Researcher: The target is a DUF4365 domain-containing protein from Hyphomicrobiales, and the binder is a 79-residue minibinder.

Target: METQAQERFLRPTSTQTGQIAEASVASGLILASGGRLAPFRPFADDDGIDLLIYDKATRRSVPVQVKARTGLDNDRTGTVQFDVRLATFAAEGAGFIAAVLMDGAAVRLAWLIPTEEFAEVARSGKEKLVMVASAKPGSSDRYRAWRHDGMTSLAGALINHFEHATG

Starting design: MTLEELLEKIKEKVSGVKNFSGFEFKLVQVYSENDDELVDAIAVRKESSDIEYPVENIDEDWTEDDIDEIVFIILDNFD

Backbone model:
């Protein structure tokens, strides 16, 4: 039987995991873009916007909602599930869901999905949108088009978005 | 639909696929990072592999498209 303290500290909370993922995405975007992408956090807690990513080269920005899952249980499974609450989700506008699977503090996989596309491809529930994706290399699941194997690819996707945006 | 009903639909769809003998389907409780608590989930495994949890708690309406995608992910995991 483990001590009570050991039971309390078996895993971080979802709030702590979310903050770890936001920090890892933010720092990873800076490094992978050579400082071109500048992440900002909202001054106040603003549901549905975790990061604002500013592109210094184009002077454009985009809001991003970050959904995180740890690697604690995922070493033995090829699936990952992300739930996005409808209360904090807006399909309209130029925004992204960044669904990230962590390996420790590193981003192992990321899906960068425009919110309009996410509203169409995710499973619609009463109170949430649900994404179930394959973490298996080379999978042909419905989210494969938005999948990025690490921060270099993720930063490239955002840069491409900013360079091809018309507004 | 209930999780039991979804599990039976998944079993039905995978039962016609070659080489899925020896798979175990069951309802389990797993820690959900989505809900920060233990939730009901569908577990699928083969005797020779680690435990895998392709789908967490689902007590909302599922389309046939959604069920087909879950079946695809299950099949892909054991390829």
């Amino acid at each position: 039987m483990e001590t009570q303290a050991q039971e309390r500290f078996l895993r971080p909370t979802s709030t702590q995991t979310g903050q770890i993922a936001e920090a890892s995405v933010a720092s990873g975007l800076i490094l992978a873009s050579g400082g071109r992408l500048a992440p900002f956090r909202p001054f106040a807690d603003d549901d549905g916007i975790d990061l604002l990513i500013y592109d210094k080269a184009t002077r454009r920005s985009v809001p991003v909602q970050v959904k995180a899952r740890t690697g604690l249980d995922n070493d033995r499974t090829g699936t990952v599930q992300f739930d996005v609450r409808l209360a904090t989700f807006a399909a309209e506008g130029a925004g992204f869901i960044a669904a990230v699977l962590m390996d420790g503090a590193a981003v192992r996989l990321a899906w960068l999905i425009p919110t309009e596309e996410f509203a169409e491809v995710a499973r619609s529930g009463k109170e949430k949108l649900v994404m179930v994706a394959s973490a298996k290399p080379g999978s042909s699941d419905r989210y494969r088009a938005w999948r990025h194997d690490g921060m270099t690819s993720l930063a490239g996707a955002l840069i491409n978005h900013f360079e091809h945006a018309t507004g | 639909m209930t999780l039991e009903e979804l599990l039976e639909k998944i079993k039905e769809k995978v039962s016609g696929v070659k080489n899925f003998s020896g798979f175990e389907f069951k309802l389990v409780q797993v820690y959900s990072e989505n809900d920060d608590e233990l939730v009901d989930a569908i577990a699928v495994r083969k005797e020779s592999s680690d435990i895998e949890y392709p789908v967490e708690n689902i007590d909302e309406d599922w389309t046939e498209d959604d069920i087909d995608e879950i079946v695809f992910i299950i099949l892909d995991n054991f390829d």

How does it sit?

Modeller: All structures and outcomes here are computed predictions, not measurements. The binder's loop around Glu33 and Asn34 meets target Arg69, Thr70 and Asp83. Its second helix lies along target Thr79, Arg123 and the stretch from Ala133 to Arg142.

Researcher: The first trial is E33D/E56F/D66S. Glu33 hydrogen-bonds to target Thr70, Glu56 rests on target Gln81, and Asp66 pairs with target Arg142. What happens?

Modeller: It ranks far worse, with no reliable pose. Removing two acids facing a basic surface may be costly, but no swap is isolated.

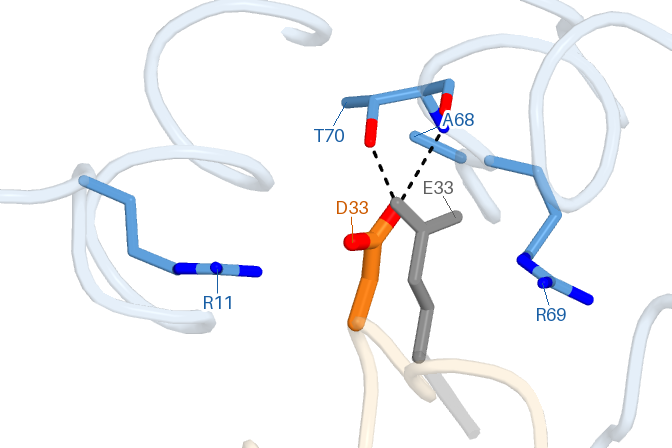
E33D near target Arg69 and Thr70, with the old side chain gray, the new one orange and target residues blue. Only one of the repeated predictions is pictured each time, with dashes for its possible hydrogen bonds; a bond that most other predictions lack is treated as absent in the text.

Researcher: What about N34S/I51F/E56P? Asn34 hydrogen-bonds to target Arg69, Gln81 and Asp83, Ile51 grazes target Arg76, and Glu56's backbone bonds to target Gln81.

Modeller: A large predicted loss, and the binder's placement is uncertain. Serine has less reach and proline cannot donate a backbone hydrogen bond, though any of the swaps could be responsible.

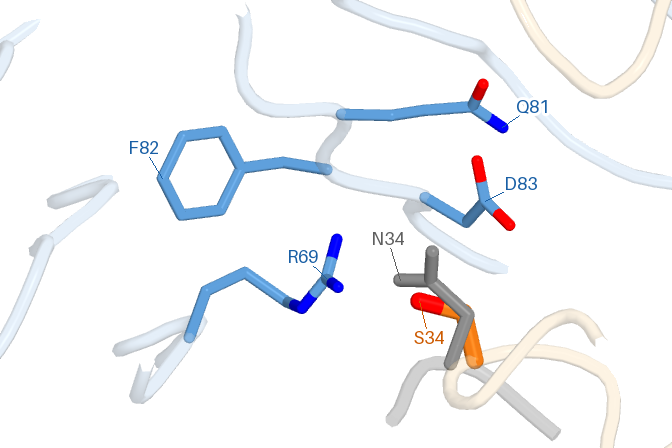
N34S beside target Arg69, Gln81 and Asp83.

Researcher: And N77D, in the second helix, where Asn77 lies against target Gly78?

Modeller: That scores above the start and becomes the working design. Asp77 hydrogen-bonds to target Thr77 and the Gly78 backbone, while binder Asp76 gains a salt bridge to target Lys136. Negative charge probably suits this spot near the lysine.

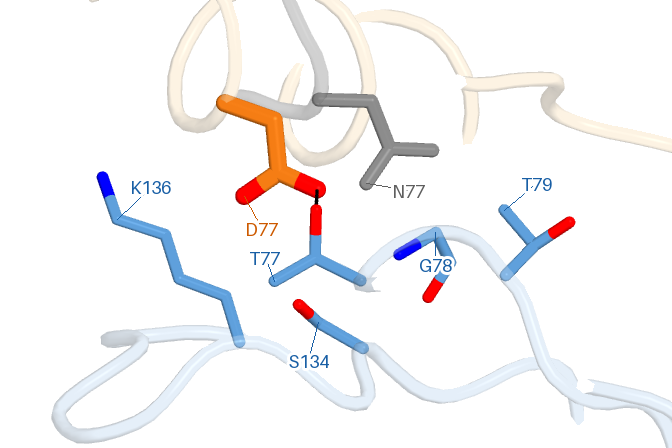
N77D with target Thr77, Gly78 and Lys136.

Researcher: Next door is D76E. Asp76 holds target Lys136 through that bridge and a backbone hydrogen bond.

Modeller: It ranks better and is kept. Glu76 bonds instead to target Ser139 and the Ser140 backbone, plausibly thanks to its longer reach. The binder's third strand also gains backbone hydrogen bonds from Glu52 to target Arg76 and Gly78.

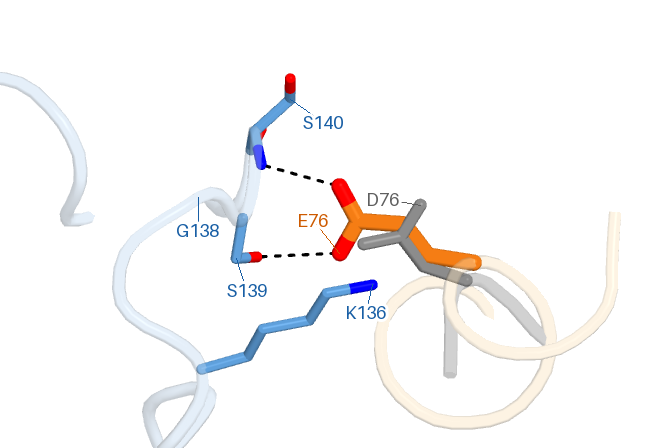
D76E with target Lys136, Ser139 and Ser140.

Researcher: How does E60Q/D61S/D66N fare? All three acids engage target Arg123, with Glu60 also reaching target Lys126 and Asp66 target Arg142.

Modeller: It ranks about level, so the working design stands. The pose shifts, Gln60 and Ser61 make little contact, and Asn66 still leans on target Arg123. Binder Glu69 picks up a salt bridge to that arginine, perhaps compensating.

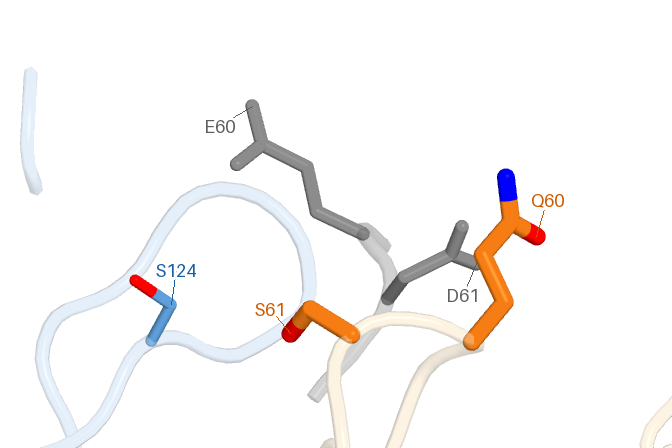
E60Q/D61S near target Ser124, with the old binder overlaid on the new pose.

Researcher: Consider I73Y. Ile73, in the second helix, sits against target Thr79, Ala133, Ser134 and Asp141.

Modeller: It scores far below the working design. Tyrosine adds hydrogen bonds to target Val132 and Asp141, but the binder shifts and its Glu52 loses the backbone bond to target Arg76. The ring may be too bulky to preserve the wider fit.

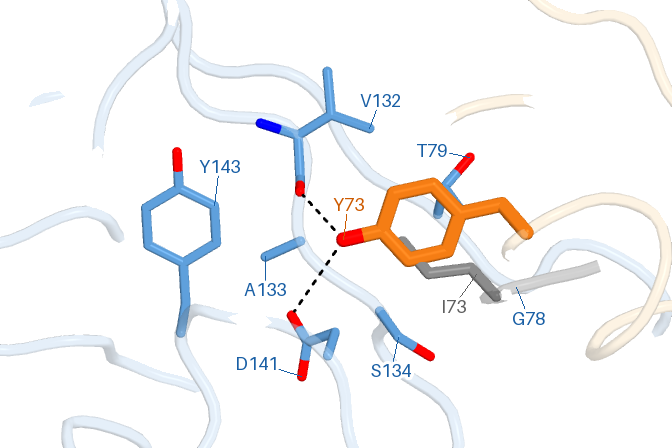
I73Y among target Thr79, Val132, Ala133, Ser134 and Asp141.

Researcher: Then D35P/D59R/F72W? Loop residue Asp35 pairs with target Lys128, Asp59 has no lasting contact, and Phe72 covers target Ser140 and Asp141.

Modeller: The predicted loss is large, and no dependable pose emerges. The binder becomes less negative against a basic surface and gains a bigger ring; either might contribute.

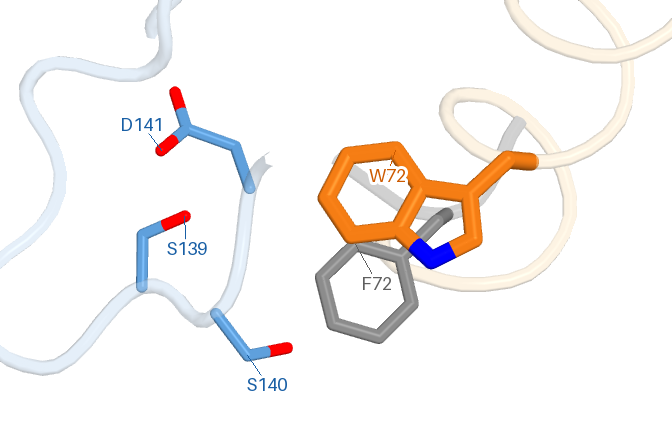
F72W beside target Ser139, Ser140 and Asp141.

Researcher: What of D77E? Asp77 now forms a salt bridge with target Lys136.

Modeller: It ranks worse. Glu77 only brushes that lysine, and binder Glu52 loses both backbone bonds to the target. The charge is unchanged, so this position seems to prefer the shorter acid.

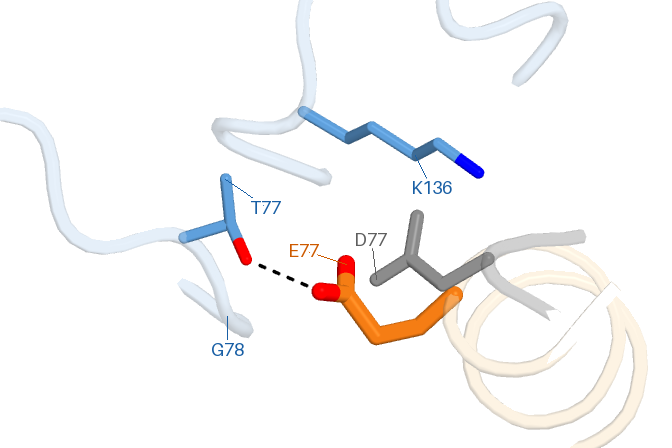
D77E with target Thr77, Gly78 and Lys136.

Researcher: Take E52T/N57D/D66N. Glu52 supplies those strand bonds, Asn57 has no persistent partner, and Asp66 bridges target Arg123 and Arg142.

Modeller: A predicted gain, and all three carry forward. In a shifted pose, Thr52 keeps the strand bonds, Asp57 makes backbone hydrogen bonds to target Gln81 and Lys128, and Asn66 hydrogen-bonds to target Arg123. Threonine generally favors strands, and aspartate may suit the nearby lysine, but the credit cannot be divided.

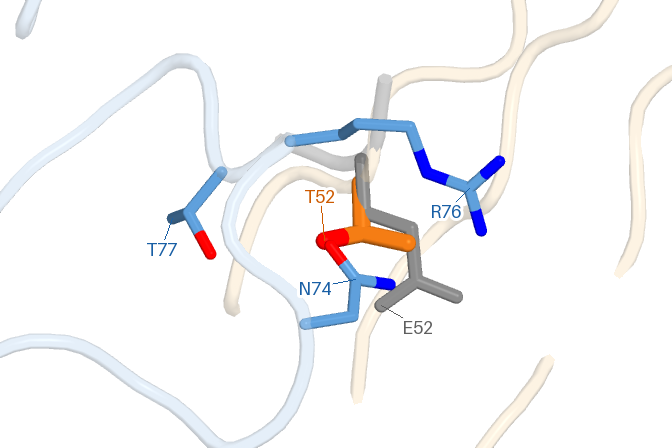
E52T near target Asn74, Arg76 and Thr77.

Researcher: And P54A, along the same strand? Pro54 nestles against target Leu72 and Thr77.

Modeller: That ranks far worse. Ala54 gains a backbone bond to target Thr79, but the packing goes, as does binder Thr52's bond to target Arg76. Proline's ring probably provides both contact surface and stiffness.

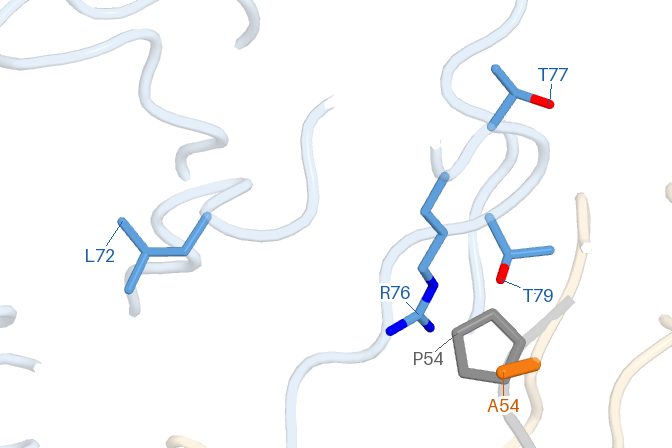
P54A with target Leu72, Thr77 and Thr79.

Researcher: How about N34D/D50G/Y53F? Asn34 bonds to target Arg69 and Thr70, Asp50 skims target Arg76, and Tyr53 lies over target Gly78 and Thr79.

Modeller: It scores far below the working design, and the binder moves. Asp34 pairs with target Lys67 but sits near the like charge of target Asp83. Gly50 hardly engages, and Phe53 contacts target Thr79 and Val132. Repulsion or a looser strand could explain the drop.

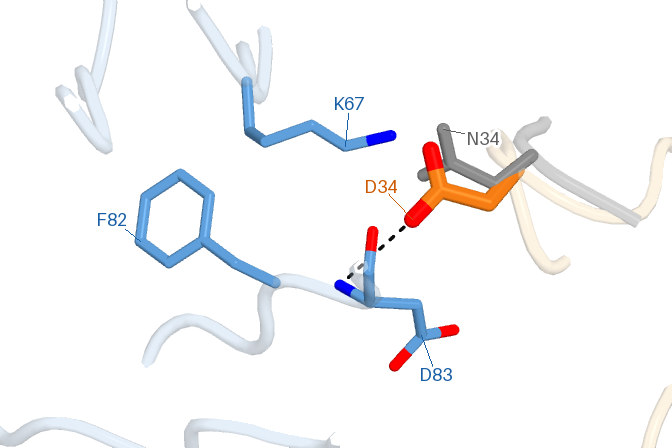
N34D near target Lys67 and Asp83, with the old binder overlaid on the new pose.

Researcher: What does E56R do? Glu56 currently pairs with target Arg69 and rests on target Gln81.

Modeller: It brings a large predicted loss. Arg56 finds no stable partner, and the pose shifts. Position 56 likely needs its acid, which also fits the phenylalanine and proline variants, though those included other swaps.

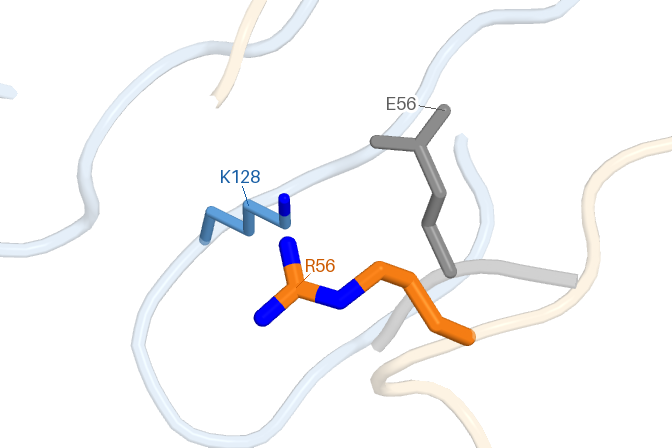
E56R near target Lys128, with the old binder overlaid on the new pose.

Researcher: And D50V/P54R/E69R? Asp50 grazes target Arg76, Pro54 contacts target Leu72 and Thr77, and Glu69 bridges target Arg123 and Arg142.

Modeller: This ranks far worse, without a trustworthy pose. Losing the proline was already costly alone, and an arginine facing two target arginines probably adds repulsion.

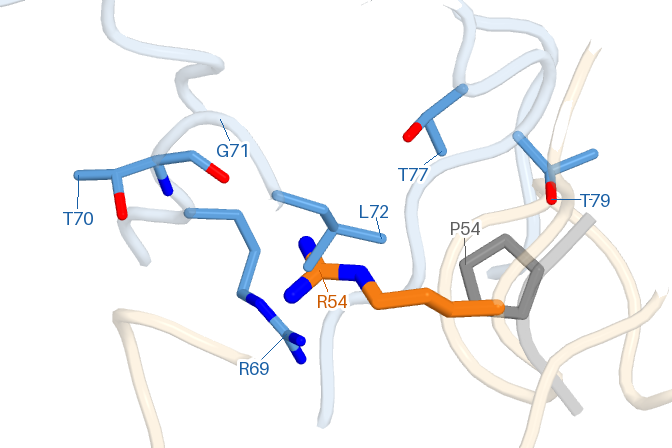
P54R near target Leu72, Thr77 and Thr79, with the variant overlaid on the earlier design's pose.

Researcher: What about I51L? Ile51, in the third strand, only lightly touches target Arg76, Thr77 and Gly78.

Modeller: It scores far below the working design. Leu51 is similarly peripheral, yet the pose shifts and binder Pro54 leaves target Leu72. The swapped residue's contacts don't explain this; isoleucine's branching near the backbone may support the strand.

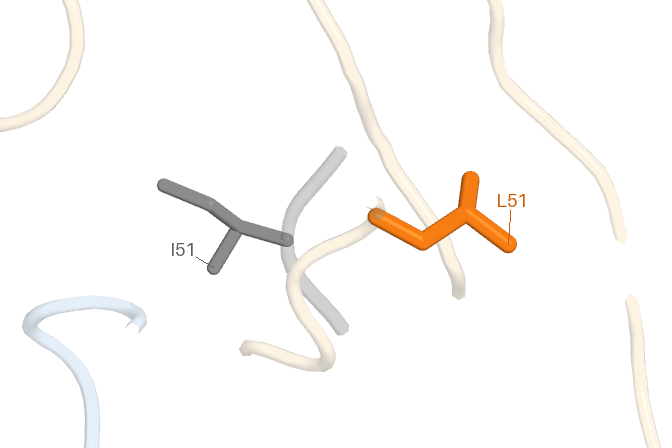
I51L, with the old binder overlaid on the new pose and no target residue close enough to draw.

Researcher: Then S32K/E33D/V55I? Ser32 brushes target Arg69 and Leu72, Glu33 hydrogen-bonds to target Thr70, and Val55 has no regular contact.

Modeller: It ranks better, and the swaps are kept. Asp33 forms a salt bridge with target Arg69 and bonds to the Thr70 backbone, while Lys32 and Ile55 make little or no contact. The bridge is a plausible cause, though not isolated. E33D also appeared in the first trial, so its company evidently matters.

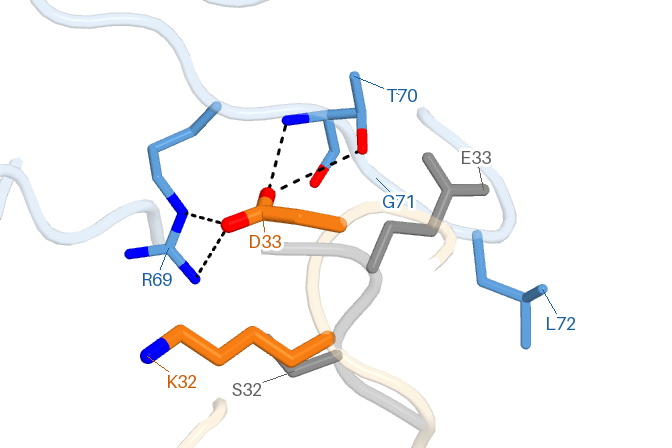
E33D and S32K near target Arg69, Thr70 and Leu72.

Researcher: Which design is best overall?

Modeller: That one, carrying S32K/E33D/E52T/V55I/N57D/D66N/D76E/N77D. It ranks far better than the start, with a confidently predicted interface.

Final design: MTLEELLEKIKEKVSGVKNFSGFEFKLVQVYKDNDDELVDAIAVRKESSDITYPIEDIDEDWTEDNIDEIVFIILEDFD

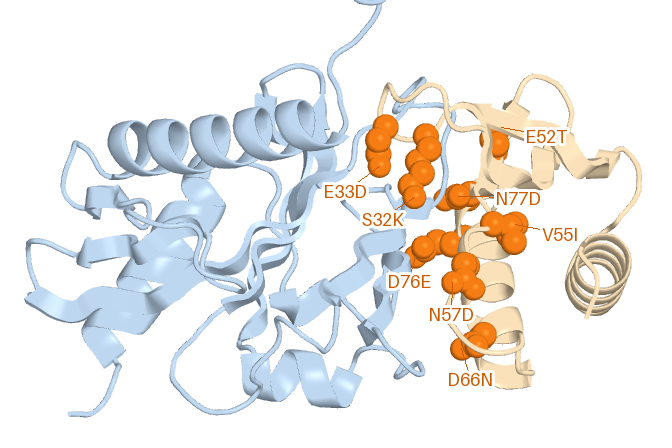
The final complex, with the target pale blue, the binder pale orange and side chains that differ from the start as orange spheres.

Researcher: So what does this target want from a binder?

Modeller: The predictions favor acids facing its basic residues: Asp33 and Glu56 at target Arg69, Asp57 at target Lys128, and Asp65 and Glu69 at target Arg142 and Arg123. Length matters too, with glutamate preferred at binder position 76, reaching target Ser139 and Ser140, and aspartate at 77.

They also favor a strand whose backbone bonds to target Arg76 and Gly78 through position 52, flanked by Ile51, Tyr53 and Pro54, plus a compact hydrophobic residue at 73 against target Thr79. Avoid arginine at 56, tyrosine at 73, leucine at 51 and replacing Pro54. Less certainly, avoid reversing the charge at 69 or placing an acid at 34, near target Asp83.